# A nanobody against a staphylococcal PTS EIIA protein

The surface this nanobody covers combines a partly hydrophobic helix with loops bearing aromatic, polar and charged side chains. It belongs to our target, a PTS EIIA type-2 domain-containing protein from Staphylococcus.

Target sequence: MSHLFSKESVFVSNATSKEEVFAEVSEALIKSGVVKENFLEHVLEREKNYPTAISLANISKAYPNVAIPHTEPEFVNNTKIVPVKLTNSLVFQNMSSPHKDITVDFLFVILNADKASQVHLLSDLVAFFETQDKDALAEFFTLTDTDAIYDYLQANFKF

Starting nanobody: EVQLVESGGGLVQPGGSLRLSCAASGRIDRDYVMAWFRQAPGQEREFVAGILLVLNVTLYADSVRGRFTNSRDNSKNTLYLQMNSLRAEDTAVYYCAAVGPGFYYISPKPSDYDYWGQGTLVTVSS

All structures and outcomes here are computed from predicted interfaces, not measured. Numbering runs sequentially along each chain, with no antibody scheme. Each candidate is made from the best design so far, which we call the template.

## The target helix and its neighboring loops

We begin with Asp31 to Phe, Thr58 to Val and Pro108 to Arg, together computed to be strongly unfavorable. In the template, CDR1's Asp31 hydrogen-bonds to target His120 and Ser123, CDR2's Thr58 grazes target Ser96, and CDR3's Pro108 rests on target Tyr50. Phenylalanine cannot make aspartate's bonds, but this candidate cannot be placed reliably, so the cause stays open.

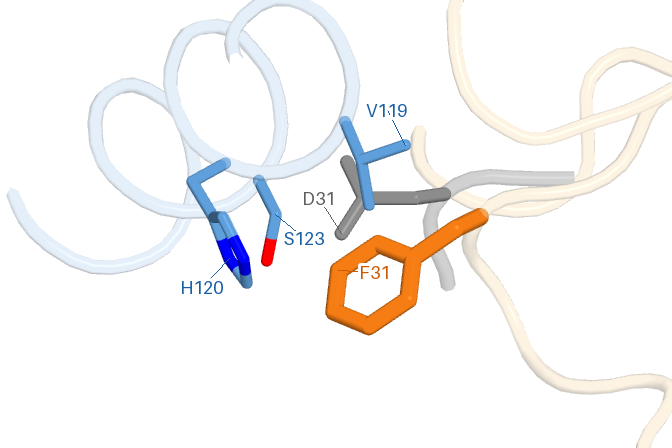
Asp31 to Phe near target Val119, His120 and Ser123, with the old side chain gray, the new one orange and the target blue. Throughout, dashed lines are the polar contacts of just the one model drawn; the text counts only contacts that most of the models share.

Arg30 to Ile, Asp31 to Asn and Pro101 to Ala are computed to be about neutral, and the template stays. Arg30's salt bridge to target Glu130 disappears, as does most of Pro101's packing against target Gln118 and His120. Asn31 keeps the hydrogen bonds to target His120 and Ser123, suggesting that they matter more here than a negative charge.

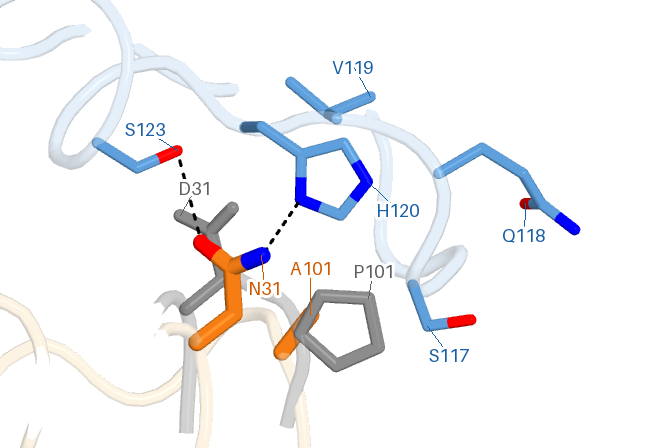
Asp31 to Asn and Pro101 to Ala, beside target Gln118, His120 and Ser123.

Pairing Asp31 to Thr with Leu55 to Gly is computed to be very unfavorable. No dependable binding arrangement emerges. Threonine may not reach Asp31's partners, while glycine removes the CDR2 side chain that covers target Ile54 and Val126.

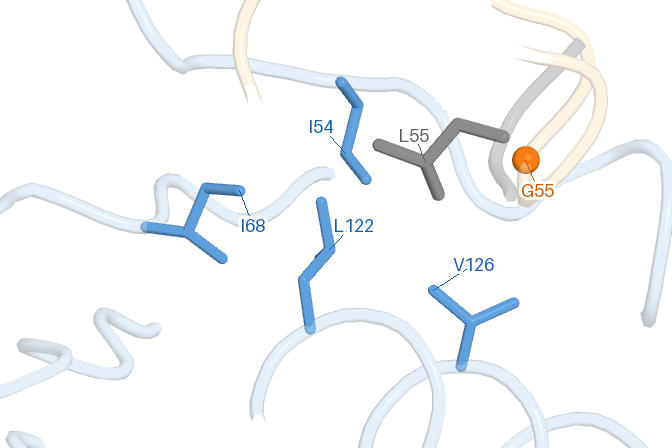
Leu55 to Gly, facing target Ile54, Ile68, Leu122 and Val126.

Next come Arg30 to Thr, Leu55 to Arg and Tyr104 to His, computed to be highly unfavorable. Again the placement is uncertain. Judging from the template, arginine brings charge into Leu55's hydrophobic surroundings, and histidine offers a smaller ring where Tyr104 meets target His70, Ile110 and Leu122.

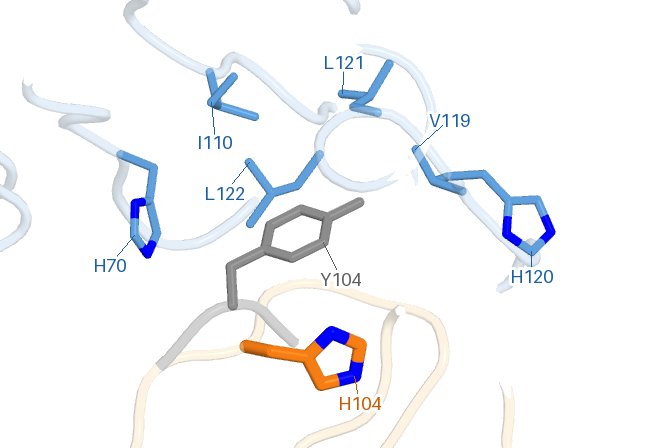
Tyr104 to His, laid onto the template's pose near target His70, Ile110 and Leu122.

The candidate with Val54 to Tyr and Thr58 to Val is computed to be strongly unfavorable. Val54 fits against Leu122, Ser123 and Val126 on the target helix; tyrosine loses the Leu122 contact, perhaps because its ring is too bulky. Position 58 still just brushes target Ser96, and Pro108 leaves target Tyr50.

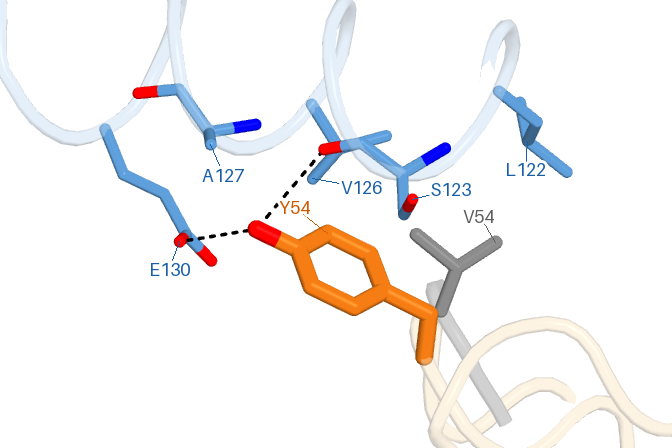
Val54 to Tyr against target Leu122, Ser123 and Val126.

## Around target Tyr50 and His70

Leu59 to Val with Tyr105 to Arg is computed to be unfavorable. The shorter valine gives up Leu59's contact with target Pro98. Arg105 keeps tyrosine's contact with target Tyr50 and adds a salt bridge to target Glu72, but lies against target Arg46, where repulsion may offset that gain.

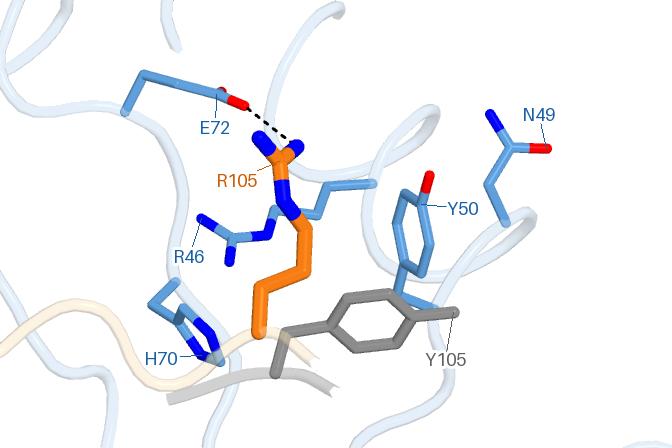
Tyr105 to Arg among target Arg46, Tyr50 and Glu72.

For Leu55 to Gln and Tyr105 to Trp, the result is computed to be very unfavorable. Gln55 retains target Ile54 but loses target Val126, while Trp105 reaches target Arg46 as well as Tyr50. A polar amide probably suits the hydrophobic patch poorly, although we cannot separate the replacements.

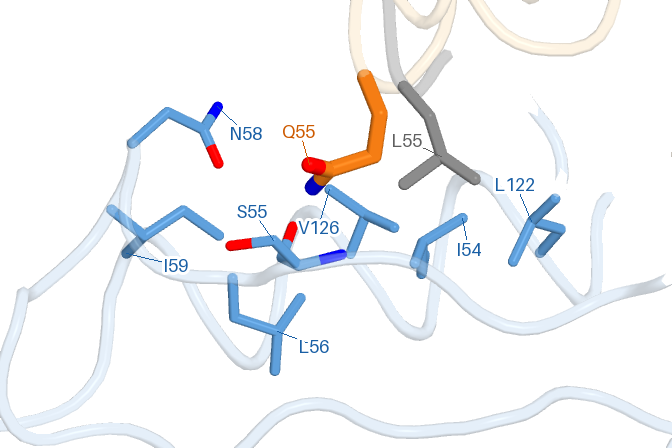
Leu55 to Gln near target Ile54, Leu122 and Val126.

Now take Val54 to Lys, Pro101 to Leu and Tyr104 to Phe, a combination computed to be highly unfavorable. The modelled complex is too uncertain to give contacts. Lysine would put charge where valine meets the helix's nonpolar side chains, but either CDR3 replacement could also contribute.

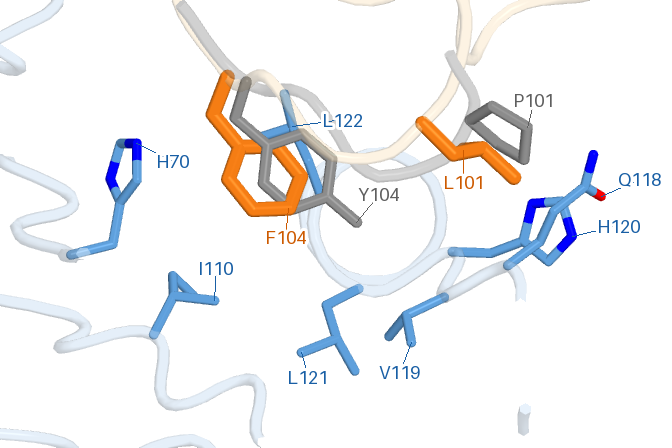
Tyr104 to Phe and Pro101 to Leu, with target His70, Gln118, His120 and Leu122.

Asp31 to Phe plus Tyr105 to Trp is computed to be strongly unfavorable. Phe31 finds no stable partner, so the bonds to target His120 and Ser123 vanish. Trp105 trades target Tyr50 for Arg46 and His70, and Leu52 gains target Leu122. The new packing apparently cannot make up for the losses.

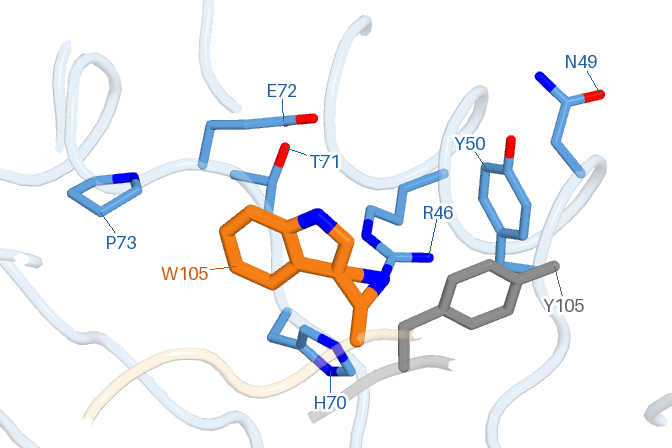
Tyr105 to Trp beside target Arg46, Tyr50 and His70.

## Between target Met95, His70 and Leu122

Asp29 to Thr and Leu52 to Val are computed to be favorable, and both enter the template. Their own contacts do not explain why: position 29 still skims target His120, and Val52 touches target Met95 less than leucine does. Elsewhere, Asp31 gains hydrogen bonds to the backbone of target Leu122 and Ser123, and Tyr105 to that of target His70, although Leu55 loses target Val126. Perhaps the replacements let neighboring loops settle more closely.

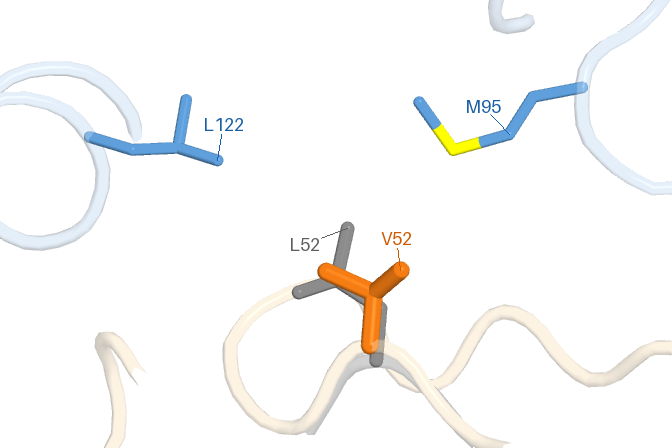
Leu52 to Val near target Met95 and Leu122.

On this new template, Pro101 to Ile with Tyr104 to Phe is computed to be unfavorable. Position 101 moves from target Val119 to Lys115 and Gln118. Tyr104 hydrogen-bonds to the backbone of target Leu122 and, through its own backbone, to target His70. Phe104 makes neither bond, only packing against target Ile110 and Leu122, so the hydroxyl may help seat the loop. Asp31 also loses its bond to target Leu122, and Ser107 its bond to target Tyr50.

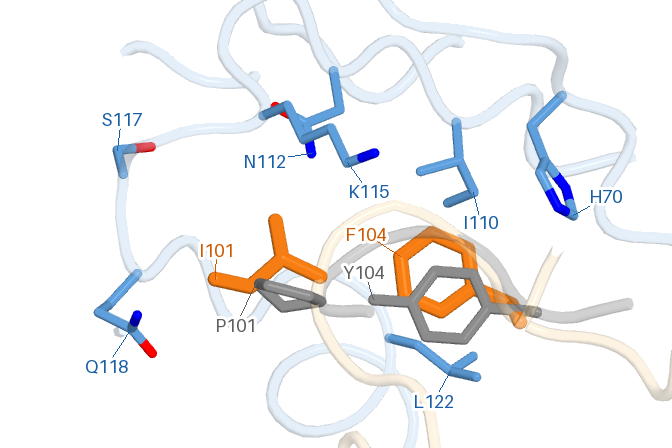
Tyr104 to Phe and Pro101 to Ile, among target His70, Ile110, Lys115 and Leu122.

Combining Val52 to Trp, Pro101 to Leu and Tyr105 to Pro is computed to be very unfavorable. Trp52 reaches target Ile68, Met95 and Leu122, but the binder shifts, and Leu101 makes only glancing contact. Pro105 keeps target His70 and adds Met95, while giving up tyrosine's hydrogen bond and its packing with target Arg46, Tyr50 and Thr52. Asp31's bonds to the helix backbone also go. New contacts from Arg30 and Phe103 seem insufficient compensation.

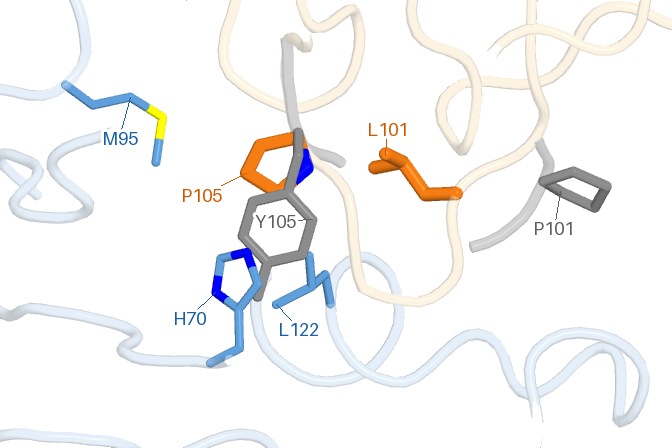
Tyr105 to Pro and Pro101 to Leu near target His70, Met95 and Leu122, with the old binder laid onto the new pose.

With Val54 to Leu, Pro101 to Gly and Tyr104 to Phe, the candidate is computed to be strongly unfavorable. Leu54 keeps valine's partners, but Gly101 only skims the target and Phe104 lacks tyrosine's hydrogen bonds. Asp31 loses its packing on target His120 and its bonds to the helix backbone. Flexible glycine may loosen a loop that proline holds in shape.

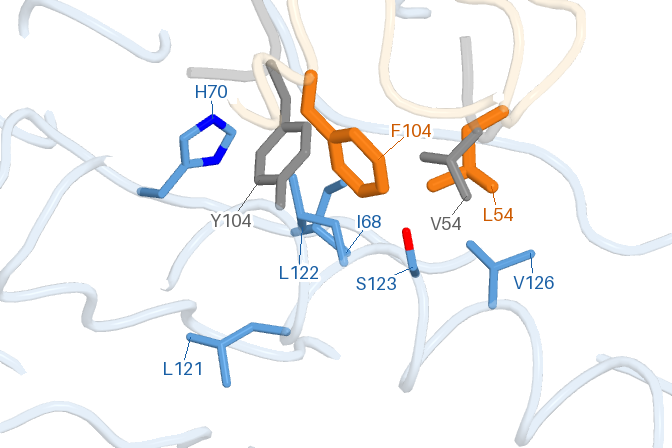
Tyr104 to Phe and Val54 to Leu, facing target His70, Leu122, Ser123 and Val126.

Pro101 to Leu alongside Tyr104 to Val is computed to be unfavorable. Leu101 touches the target only lightly, and Val104 retains just the packing on target Leu122, probably being too short to span across to target His70. The binder shifts, restoring Arg30's salt bridge but breaking the bonds from Asp31 and Tyr105 to the target backbone.

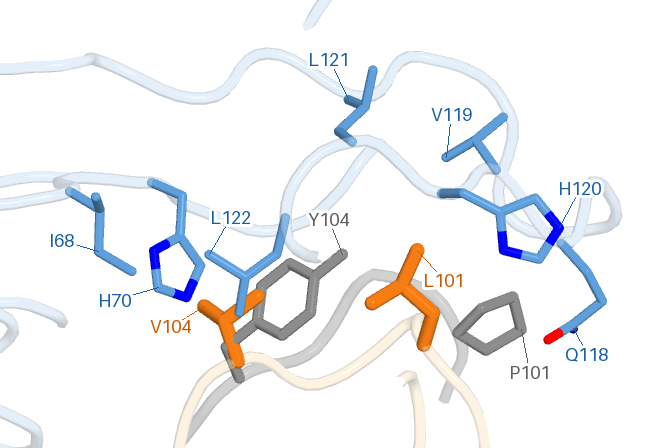
Tyr104 to Val and Pro101 to Leu near target His70, Val119 and Leu122.

## The target Ile54 patch and the rim

Leu55 to Phe, Gly102 to Tyr and Ser107 to Thr are computed to be favorable, and all are kept. Phe55 holds leucine's contacts with target Ile54, Met95 and Leu122 and extends to Val126. Where glycine hardly reaches the surface, Tyr102 lies against target Pro73, Asn112 and Lys115. Thr107 stays on target Tyr50 without serine's hydrogen bond, and Tyr104 loses its bond to target Leu122. Salt bridges form from Arg30 to target Glu130 and from binder Asp112 to target Arg46. Broader aromatic packing plausibly helps, though no replacement can be credited alone.

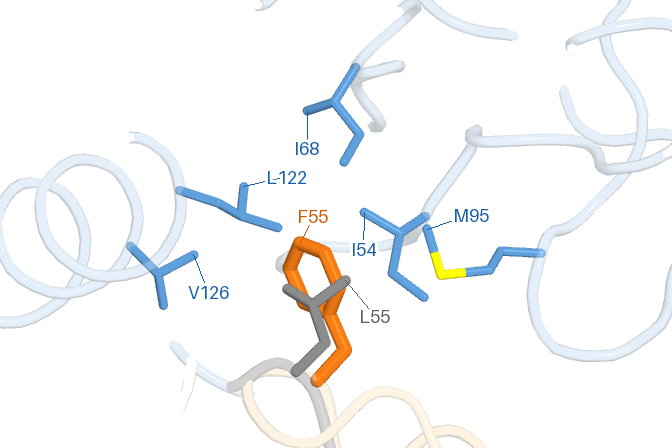
Leu55 to Phe among target Ile54, Met95, Leu122 and Val126.

## The whole interface

That candidate is the best overall, carrying Asp29 to Thr, Leu52 to Val, Leu55 to Phe, Gly102 to Tyr and Ser107 to Thr. It is computed to be favorable relative to the start, with moderate confidence in its predicted interface.

Final nanobody: EVQLVESGGGLVQPGGSLRLSCAASGRITRDYVMAWFRQAPGQEREFVAGIVLVFNVTLYADSVRGRFTNSRDNSKNTLYLQMNSLRAEDTAVYYCAAVGPYFYYITPKPSDYDYWGQGTLVTVSS

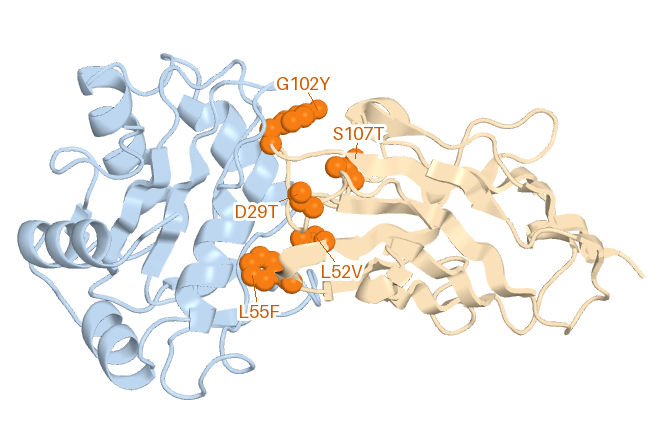
The final complex, with the target pale blue, the binder pale orange and side chains that differ from the start as orange spheres.

So what does this target want? At its helix, the predictions favor a compact hydrogen-bonding side chain at binder position 31, aspartate or possibly asparagine, with a small hydrophobe at 54 and a larger one at 55. Across its His70 and Tyr50 loops, they favor binder tyrosines at 104 and 105, combining packing with hydrogen bonds. The best design also keeps Pro101, with a small Val52 and an aromatic Tyr102.

Because the replacements come in groups, the cautions are inferences. The predictions argue against bulky rings at binder positions 31, 52 and 54, glycine or polar side chains at 55, positive charge beside target Arg46, and extra packing that costs hydrogen bonds from Asp31 or Tyr105.